# Minibinder against a haloarchaeal CBS domain: mutation notes

The target is a CBS domain from Haloarculaceae, a family of salt-loving archaea. CBS domains are small regulatory modules, and many of them bind adenine nucleotides. The sequence used here may be one domain of a longer protein.

Target sequence: MTVGVETAGPDATVEALAMRLEQADVGCLIIEEEMQPVGIVTDRDLATRVDARDRPASDVPARDVMTADPVTISADADVFAAPRIMRDNAVRRLIAVNDNGTVVGIITLDDLMRLFVDGMDDLTDVIDAESPIY

The binder is a 90-residue minibinder. Its first and third helices face the target.

Starting template: DNELLLRLLKSLLNYLLKSAKSKGFSKELRELAERAQRLLEFFERNDDDDDDGDDTLMETFMQFMDLMEDVMEFQERERRRRRDRRRRRR

Here is the predicted structure of the unmutated complex.
Amino acid sequence: MTVGVETAGPDATVEALAMRLEQADVGCLIIEEEMQPVGIVTDRDLATRVDARDRPASDVPARDVMTADPVTISADADVFAAPRIMRDNAVRRLIAVNDNGTVVGIITLDDLMRLFVDGMDDLTDVIDAESPIY
Amino acid sequence: DNELLLRLLKSLLNYLLKSAKSKGFSKELRELAERAQRLLEFFERNDDDDDDGDDTLMETFMQFMDLMEDVMEFQERERRRRRDRRRRRR
């Protein structure tokens, strides 16, 4: 799970979002209102959705380009719940929230794949431990 | 992304082959390994085509998750078989 996400308000302009993405070297921002996730914006969204609007990026707010109602997962959820939620909702990123609904992190498909690569090494070790080596 | 998933699929196949060496070959192990091999070949074919790779990545990972669940169920059945052999008189 990746902790420490970049966030912005729904009134932040596309220009500010683009600067934030570049400065933080991240591929997405979570749009927060009152510490609750209300949307998500990727660098791809900015490239595709702003050009279609014929408006300057300084005039377009995040709420107009964000994907609203982002998919969340409890920060306490089992790691195997994340891929099921991603599949069921056709998303590659989940916003991790605490019991108050406050954003605490983001889980990506790449994060899960890295975790399972490490887990396959652990499974191989379990096979070795089940061999009669006493 | 694509290299990470490829590594994951190869690791699963290696795990299944190592399990066959350690616990003896069974029909279930062969079938699981064949599924892993087919998934790896599917992913390699689509990765080379360089079409809409993001959809292929998600689909392949979800099939990997389905396969992983079956592998875990196989492991539980093998543990049960080992206990049953110990309980039988011989």
């Amino acid at each position: 799970m990746t902790v420490g996400v970049e966030t912005a308000g729904p009134d932040a302009t596309v220009e500010a979002l683009a600067m934030r993405l570049e400065q933080a070297d991240v591929g997405c921002l979570i749009i927060e209102e009152e510490m609750q996730p209300v949307g998500i914006v990727t660098d791809r969204d900015l490239a595709t959705r702003v050009d279609a609007r014929d408006r300057p990026a300084s005039d377009v707010p995040a709420r107009d380009v964000m994907t609203a109602d982002p998919v969340t997962i409890s920060a306490d959820a089992d790691v195997f719940a994340a891929p099921r939620i991603m599949r069921d909702n056709a998303v590659r990123r989940l916003i991790a929230v605490n019991d108050n609904g406050t954003v605490v992190g983001i889980i990506t498909l790449d994060d899960l794949m890295r975790l399972f690569v490490d887990g396959m090494d652990d499974l191989t070790d379990v096979i070795d431990a089940e061999s009669p080596i006493y | 992304d694509n290299e990470l998933l490829l590594r994951l699929l190869k690791s699963l196949l290696n795990y299944l082959l190592k399990s066959a060496k350690s616990k003896g070959f069974s029909k279930e192990l062969r079938e699981l390994a064949e599924r892993a091999q087919r998934l790896l070949e599917f992913f390699e074919r689509n990765d080379d085509d360089d079409d809409d790779g993001d959809d292929t990545l998600m689909e392949t990972f979800m099939q990997f998750m389905d396969l992983m669940e079956d592998v875990m169920e196989f492991q539980e059945r093998e543990r049960r078989r080992r206990r049953d052999r110990r309980r039988r008189r011989r």

All structures here are computed models, and so are the effects on binding; nothing has been tested in the lab.

The site on the target is a greasy surface with a charged rim. Phe80, Pro83 and Met86 come from one helical stretch, and Leu109, Leu112, Met113, Phe116, Met120, Leu123 and Ile127 from others. Around them sit basic residues (Arg44, Arg87, Arg92, Arg114) and acidic ones (Asp110, Asp121, Asp128, Glu130). In the starting template, binder helix 1 lies along target residues 113 to 131, while binder helix 3 covers Phe80, Pro83, Arg87, Arg92 and the Leu109 to Phe116 stretch.

## 1. Leucine 5 to methionine

The mutation is on binder helix 1, where Leu5 rests against target Met113. Methionine is also nonpolar, but longer and more flexible.

The leucine 5 to methionine change seems to help, by prediction, and this mutant becomes the template. Met5 keeps the contact with target Met113, and binder Glu69 now also touches target Phe80. The flexible side chain may simply settle better against Met113, though the contacts alone hardly explain the gain.

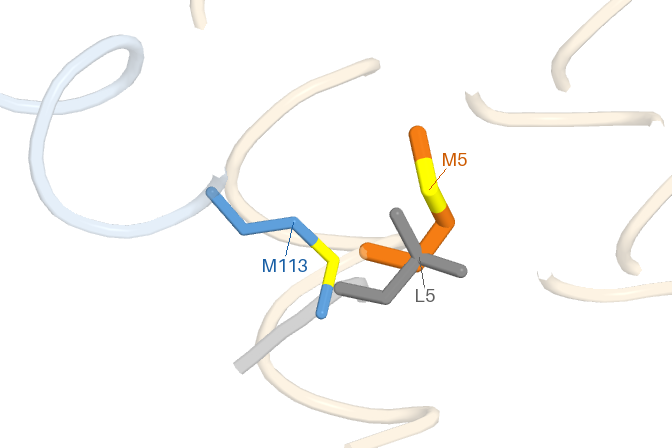
Leucine 5 to methionine on the binder, near target Met113; the old side chain is gray, the new one orange and the target's residues blue. Here and below, any dashes link polar atoms that lie close in one sampled model; the discussion ignores those that don't recur across predictions.

## 2. Aspartate 1 to glutamate, phenylalanine 64 to leucine, methionine 68 to tyrosine

Binder Asp1 sits in a loop close to target Asp110, a pairing of like charges that glutamate would keep. On binder helix 3, Phe64 packs against target Phe116 and Met68 against target Met120.

With all three mutations in place, binding to the target is predicted to decrease relative to the template, which stays as it was. The model of this mutant does not settle into a reliable arrangement, so its new contacts cannot be read. Nothing here shows which of the three mutations is responsible.

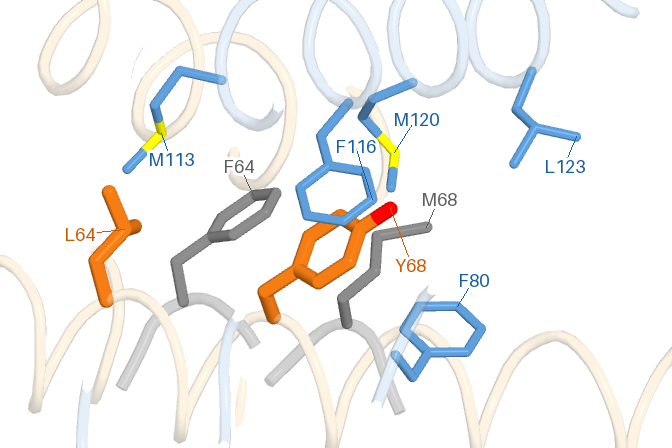
Methionine 68 to tyrosine and phenylalanine 64 to leucine on the binder, with target Phe80, Met113, Phe116, Met120 and Leu123.

## 3. Leucine 8 to alanine, asparagine 14 to arginine, phenylalanine 64 to leucine, methionine 65 to tryptophan

Leu8 on binder helix 1 packs on target Met113, Phe116 and Val117, and Asn14 only grazes target Thr124. On binder helix 3, Phe64 lies on target Phe116, while Met65 reaches Phe80, Pro83 and Phe116.

Against the target, this mutant is predicted to be a better binder than the template, and it takes over that role. Ala8 and Leu64 each keep Phe116, Trp65 holds all three of its partners, and Arg14 forms a salt bridge with target Asp121. Some contacts disappear, including those of binder Arg7 with Val117 and Phe61 with Phe116. The new charge pair and the broad aromatic face of tryptophan are plausible contributors, but the four mutations are not separated.

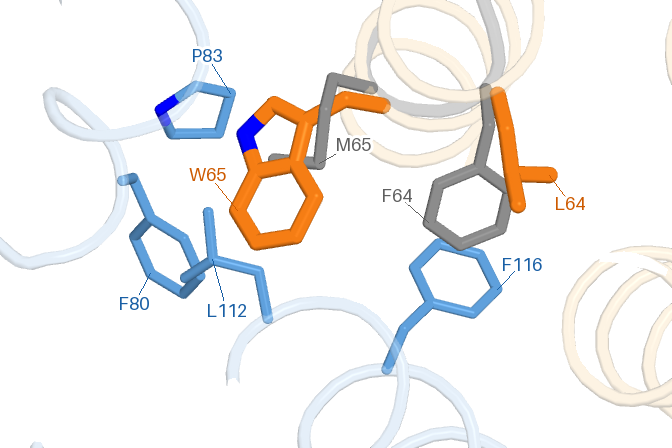
Methionine 65 to tryptophan and phenylalanine 64 to leucine on the binder, with target Phe80, Pro83, Leu112 and Phe116.

## 4. Methionine 68 to arginine

In the current template, binder Met68 on helix 3 packs on target Phe116. The mutation replaces a nonpolar side chain with a long, positively charged one.

Methionine 68 to arginine on this target is a probable wash in the predictions, and the template is kept. Arg68 still packs on Phe116. The likely reason is that the carbon chain of arginine can cover an aromatic ring much as methionine does.

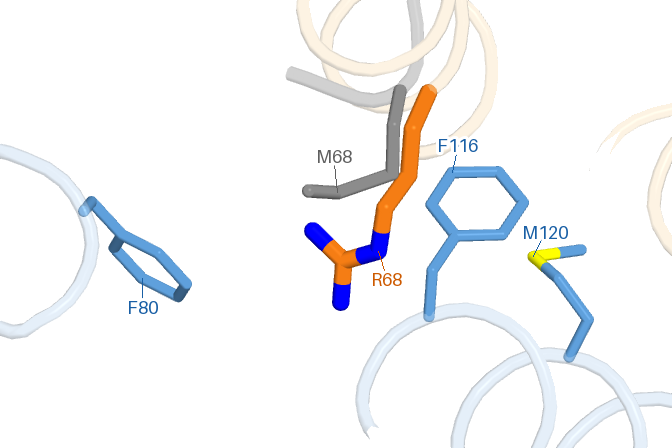
Methionine 68 to arginine on the binder, with target Phe80, Phe116 and Met120.

## 5. Leucine 57 to phenylalanine

Binder Leu57, on helix 3, packs on target Leu109 and Met113. Phenylalanine offers a larger, aromatic side chain at the same place.

In this mutant, the binder's predicted hold on the target is weaker, so the template does not change. Phe57 keeps both partners and adds target Arg92, yet the hydrogen bond from the backbone of binder Asp1 to target Asp110 is gone. The extra bulk may disturb the fit nearby; more contact at one residue does not guarantee a better interface.

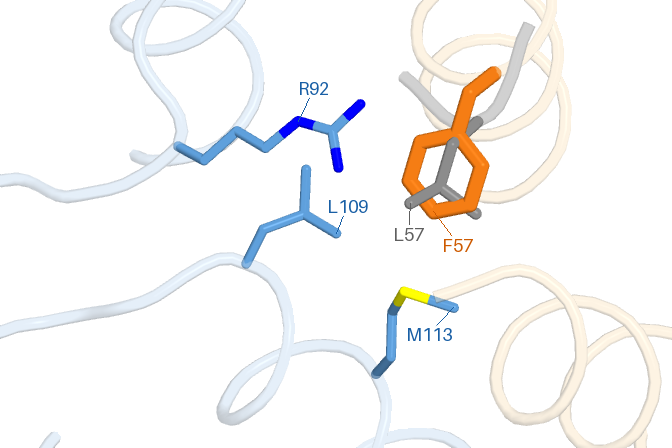
Leucine 57 to phenylalanine on the binder, with target Arg92, Leu109 and Met113.

## 6. Arginine 7 to glutamine, methionine 62 to valine, arginine 86 to phenylalanine

Binder Arg7 is only loosely near target Val117, and Arg86, far along helix 3, is just as loosely near target Tyr134. Met62 does more, packing on target Pro83 and Arg87.

With these mutations, the binder is predicted to become neither tighter nor weaker, and the template carries on. Gln7 remains at the edge of Val117, Val62 keeps both of its partners, and Phe86 finds no lasting contact. Binder Phe61 gains target Phe116. The level result fits two peripheral positions and a nonpolar swap that preserves its packing, although opposing effects could also cancel.

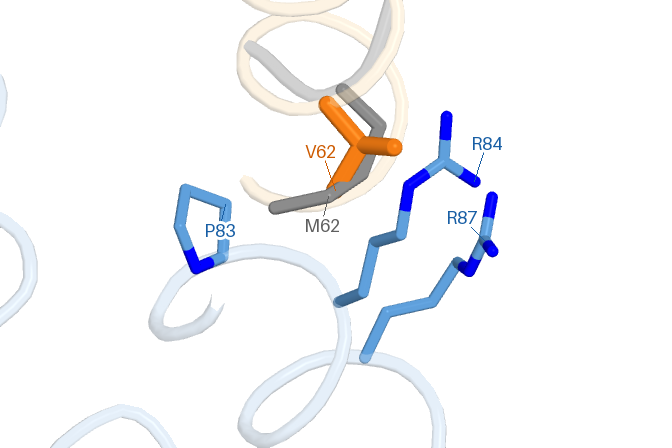
Methionine 62 to valine on the binder, with target Pro83, Arg84 and Arg87.

## 7. Leucine 57 to valine, methionine 58 to phenylalanine, methionine 68 to arginine

This mutant tries a smaller residue at binder position 57, where leucine packs on target Leu109 and Met113. Next to it, Met58 packs on target Met86, Arg92 and Leu109. The arginine at position 68 returns, again replacing a methionine that touches Phe116.

The combined change seems to help, according to the models, and the mutant becomes the new template. Val57 keeps Met113 but gives up Leu109, while Phe58 holds all three of Met58's partners. Arg68 stays on Phe116, and binder Phe61 gains Phe116 while losing Pro83. An aromatic ring at 58 probably suits this mixed patch of greasy side chains and arginine, but the benefit belongs to the set.

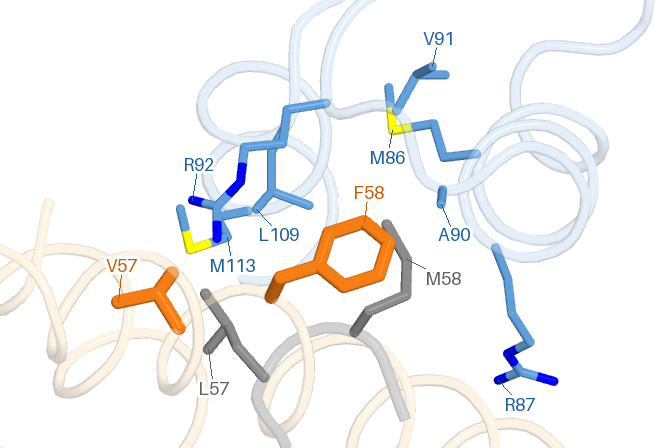
Methionine 58 to phenylalanine and leucine 57 to valine on the binder, with target Met86, Arg87, Ala90, Val91, Arg92, Leu109 and Met113.

## 8. Serine 22 to glutamine

Near the end of binder helix 1, Ser22 sits at the fringe of target Ile127 and Ser131. Glutamine is longer but still uncharged.

Once serine 22 to glutamine is considered, predicted binding to the target stays level with the template, which is retained. Gln22 now packs on Ile127, but elsewhere the salt bridge between binder Asp54 and target Arg44 is lost. The gain in reach and the lost charge pair may offset each other.

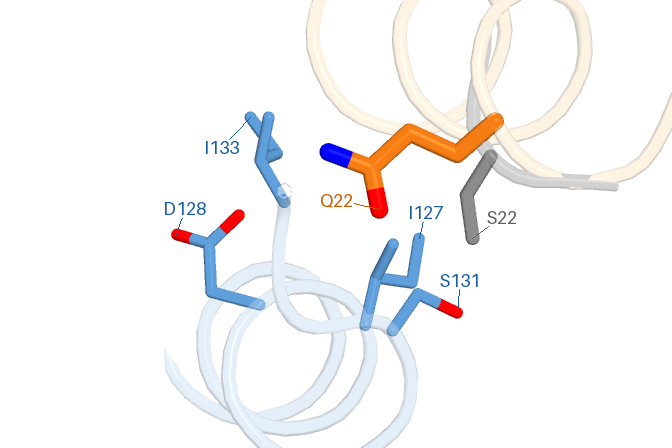
Serine 22 to glutamine on the binder, with target Ile127, Asp128, Ser131 and Ile133.

## 9. Leucine 4 to phenylalanine, tyrosine 15 to valine, phenylalanine 58 to glutamate, phenylalanine 61 to leucine

All four binder residues are in the interface. Leu4 packs on target Asp110, Met113 and Arg114; Tyr15 on Met120, Leu123, Thr124 and Ile127; Phe58 on Met86, Arg92 and Leu109. Phe61 covers Leu109, Leu112, Met113 and Phe116.

For this target, the mutant is predicted to be a far worse binder than the template, which remains in place. No dependable arrangement emerges from the model. Losing three aromatic rings, one of them to a charged residue, probably strips away much of the greasy contact, but the individual shares are unknown.

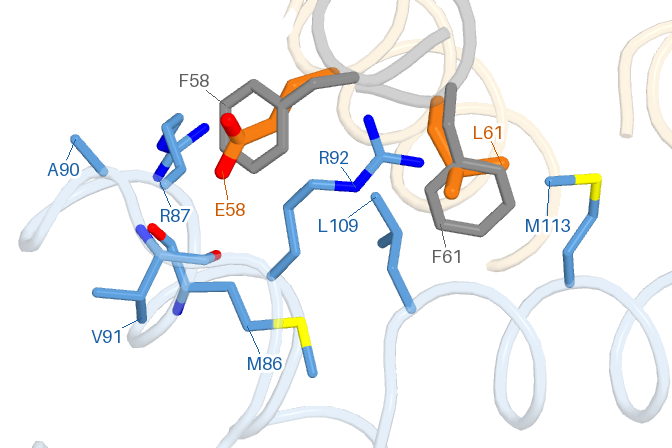
Phenylalanine 58 to glutamate and phenylalanine 61 to leucine on the binder, with target Met86, Arg87, Ala90, Val91, Arg92, Leu109 and Met113.

## 10. Alanine 8 to methionine, phenylalanine 58 to aspartate, phenylalanine 61 to isoleucine

Binder Ala8 makes a small contact with target Phe116, and methionine would fill more space there. Phe58 and Phe61 are the same two aromatic residues that cover Met86, Arg92 and the Leu109 to Phe116 stretch of the target.

The three mutations together are a probable impairment on this target, and a large one by prediction; the template stands. Again the modelled complex is too uncertain to give contacts. A short, charged aspartate is a poor replacement for a ring on a largely nonpolar surface, which may be part of the cause.

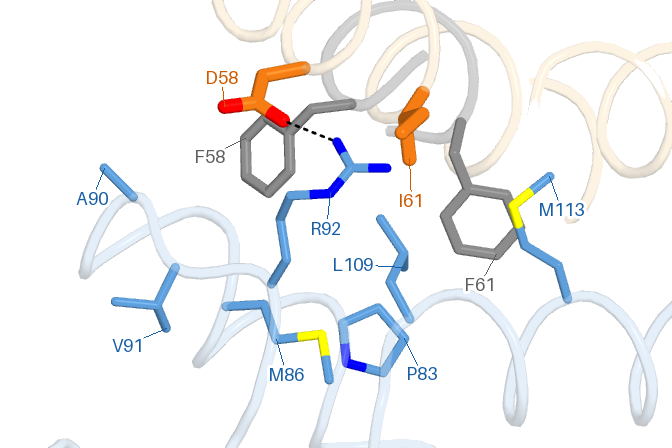
Phenylalanine 61 to isoleucine and phenylalanine 58 to aspartate on the binder, with target Pro83, Met86, Ala90, Val91, Arg92, Leu109 and Met113.

## 11. Leucine 4 to isoleucine, phenylalanine 61 to histidine, leucine 64 to methionine

Binder Leu4 touches target Asp110, Met113 and Arg114, and Leu64 touches Phe116. Between the two helices' contacts, Phe61 spans Leu109, Leu112, Met113 and Phe116. Histidine keeps a ring there but makes it polar.

In this mutant, the binder's hold on the target is predicted to be much weaker, and the template is unchanged. The model offers no trustworthy new contacts. The more polar ring at 61 is one plausible cause, since its surroundings are nonpolar, but the other two mutations cannot be excluded.

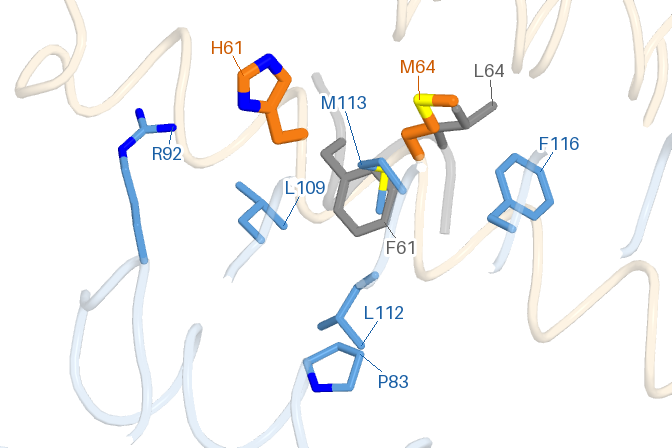
Phenylalanine 61 to histidine and leucine 64 to methionine on the binder, with target Pro83, Arg92, Leu109, Leu112, Met113 and Phe116.

## 12. Leucine 12 to methionine, methionine 62 to glutamate, leucine 64 to phenylalanine, arginine 68 to leucine

Binder Leu12 packs on target Phe116 and Met120, while Leu64 and Arg68 both pack on Phe116. Met62 packs on Pro83 and Arg87, and its backbone also hydrogen-bonds to Arg87.

With this set introduced, the binder is predicted to become much weaker, so the template is kept. The pose is unreliable and the contacts are lost from view. Glutamate might have paired with Arg87 by charge, but any such benefit does not rescue the combination, and the cause stays open.

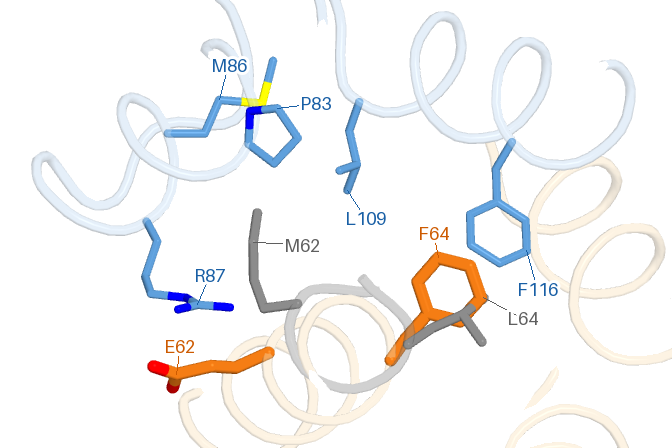
Methionine 62 to glutamate and leucine 64 to phenylalanine on the binder, laid onto the earlier design's pose, with target Pro83, Met86, Arg87, Leu109 and Phe116.

## 13. Serine 26 to threonine

Ser26 lies in a binder loop and has no lasting contact with the target. Threonine adds one methyl group and keeps the hydroxyl.

The serine 26 to threonine change seems to do nothing to predicted binding, and the template stays. Thr26 makes no lasting contact either, which is the simplest explanation for the level result.

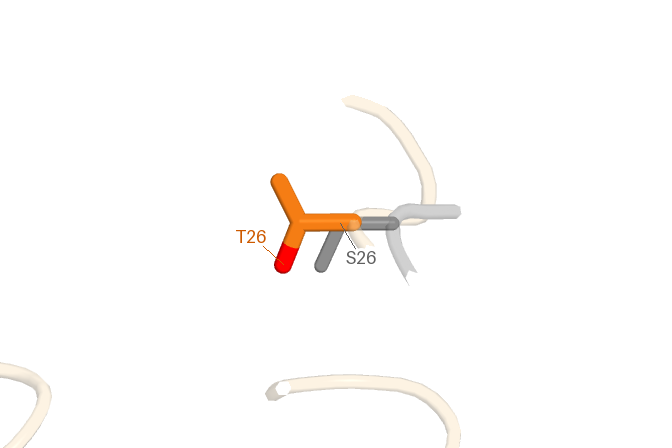
Serine 26 to threonine on the binder, with no target residue close enough to be drawn.

## 14. Leucine 4 to methionine, phenylalanine 58 to leucine, tryptophan 65 to glutamine

Here binder Leu4 again starts from its contacts with target Asp110, Met113 and Arg114, and Phe58 from Met86, Arg92 and Leu109. Trp65 packs on Phe80, Pro83 and Phe116.

Once these mutations are considered together, binding to the target is expected to drop sharply relative to the template, which remains. The model gives no firm pose. Two aromatic residues are lost, and polar glutamine is likely a poor match for the greasy pocket around Phe80, though the effect cannot be divided among the three.

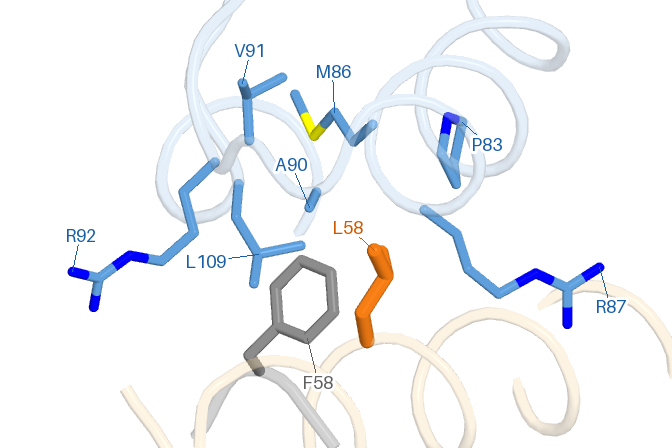
Phenylalanine 58 to leucine on the binder, with target Pro83, Met86, Arg87, Ala90, Val91, Arg92 and Leu109.

## 15. Arginine 7 to tyrosine, leucine 12 to lysine, aspartate 55 to glycine, arginine 68 to glutamine

Binder Arg7 is marginal, near target Val117, and Asp55 is marginal near Arg92. Leu12 is more engaged, packing on Phe116 and Met120, and Arg68 packs on Phe116.

Against the target, this mutant is predicted to be a much worse binder than the template, which is carried forward unaltered. No contacts can be assigned with confidence. Placing a charged lysine between Phe116 and Met120 is a plausible problem, but it is not isolated from the other changes.

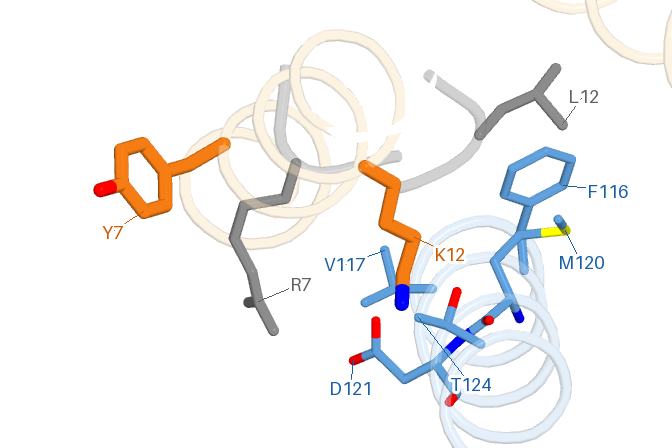
Leucine 12 to lysine and arginine 7 to tyrosine on the binder, laid onto the earlier design's pose, with target Phe116, Val117, Met120, Asp121 and Thr124.

## 16. Leucine 4 to arginine

This mutation stands alone. Binder Leu4 packs on target Met113 and on the neighbouring Asp110 and Arg114, so arginine would meet one opposite charge and one like charge.

Leucine 4 to arginine on this target is a probable impairment, large in the predictions, and the template stays. The modelled pose is no longer reliable. Because nothing else changes, the loss can be assigned to position 4; a charged side chain probably cannot replace leucine's nonpolar contact with Met113.

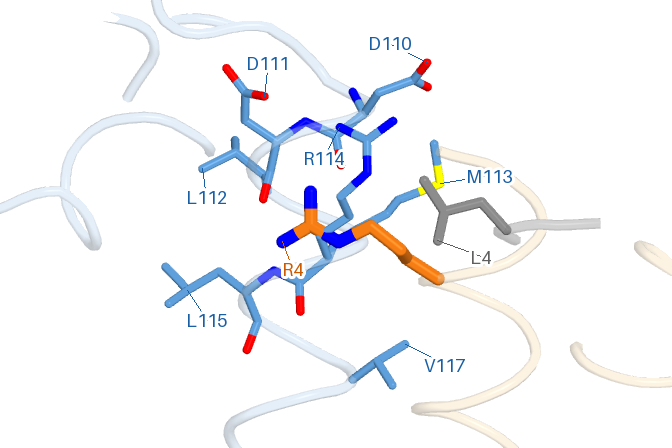
Leucine 4 to arginine on the binder, laid onto the earlier design's pose, with target Asp110, Asp111, Leu112, Met113, Arg114, Leu115 and Val117.

## 17. Aspartate 1 to serine, arginine 7 to alanine, serine 19 to leucine, serine 22 to arginine

All four binder residues begin as marginal contacts: Asp1 near target Asp110 and Met113, Arg7 near Val117, Ser19 near Ile127, and Ser22 near Ile127 and Ser131.

In this mutant, the binder's predicted hold on the target is stronger, and it becomes the template. Ser1 and Ala7 remain marginal. Leu19 now packs on Ile127, and Arg22 does the same while forming a salt bridge with Asp128. The added nonpolar contact and charge pair probably help, though the four mutations are not tested apart.

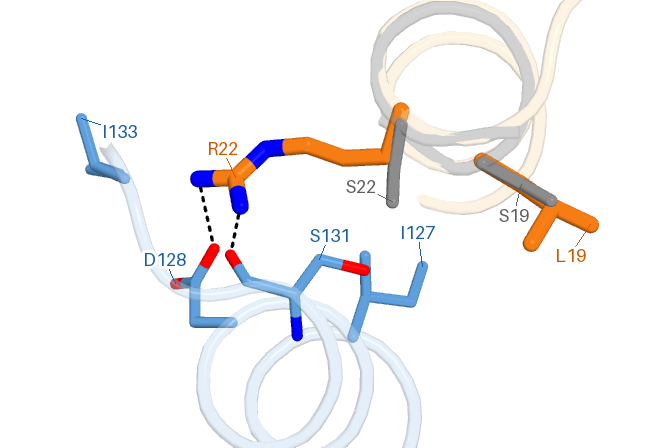
Serine 22 to arginine and serine 19 to leucine on the binder, with target Ile127, Asp128, Ser131 and Ile133.

## Final design

The last template is the best design overall, and it is predicted to bind far better than the starting one.

Final binder sequence: SNELMLAALKSLLRYLLKLAKRKGFSKELRELAERAQRLLEFFERNDDDDDDGDDTVFETFMQLWDLREDVMEFQERERRRRRDRRRRRR

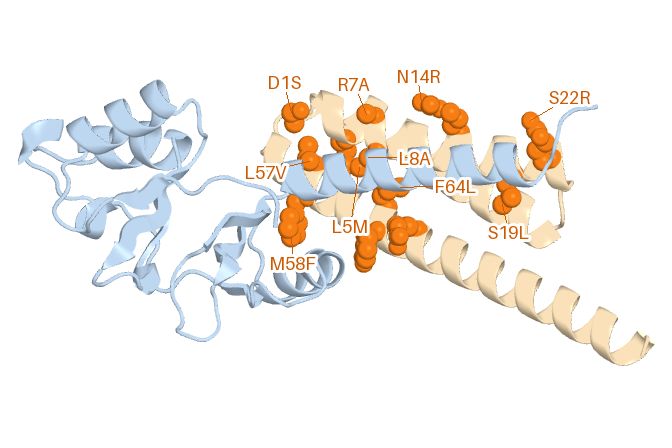
The whole final complex, with the target pale blue, the binder pale orange and the side chains that differ from the start shown as orange spheres.

## What this target wants from a binder

The predictions favor a nonpolar core with charges matched around its edge. On binder helix 1, position 4 calls for leucine: arginine alone is costly, and the sets containing phenylalanine, isoleucine or methionine there all fare badly, without proving those residues at fault. Methionine suits position 5. Leu12 and Tyr15 cover the Phe116 to Ile127 stretch, and no set that alters either does well.

On binder helix 3, aromatic residues at 58, 61 and 65 cover the surface from Phe80 to Phe116. Every set that removes the ring at 58 or 61 or makes it polar is predicted to be far worse, as is the one that replaces Trp65 with glutamine, so these are positions to keep, with the caveat that other mutations came along each time. Position 57 favors modest size: phenylalanine alone hurts, while valine appears in a better set. Leucine at 64 occurs in both a losing and a winning set, so its own value is unsettled. Position 68 tolerates arginine as well as methionine.

At the rim, acidic binder residues suit target Arg44, Arg87 and Arg92, and basic ones suit Asp121, Asp128 and Glu130. Arg14 and Arg22 follow this pattern, each within a winning set. The main things to avoid are charge in the middle of the greasy surface and added bulk at position 57, while positions that hardly touch the target, such as 26, offer little to gain.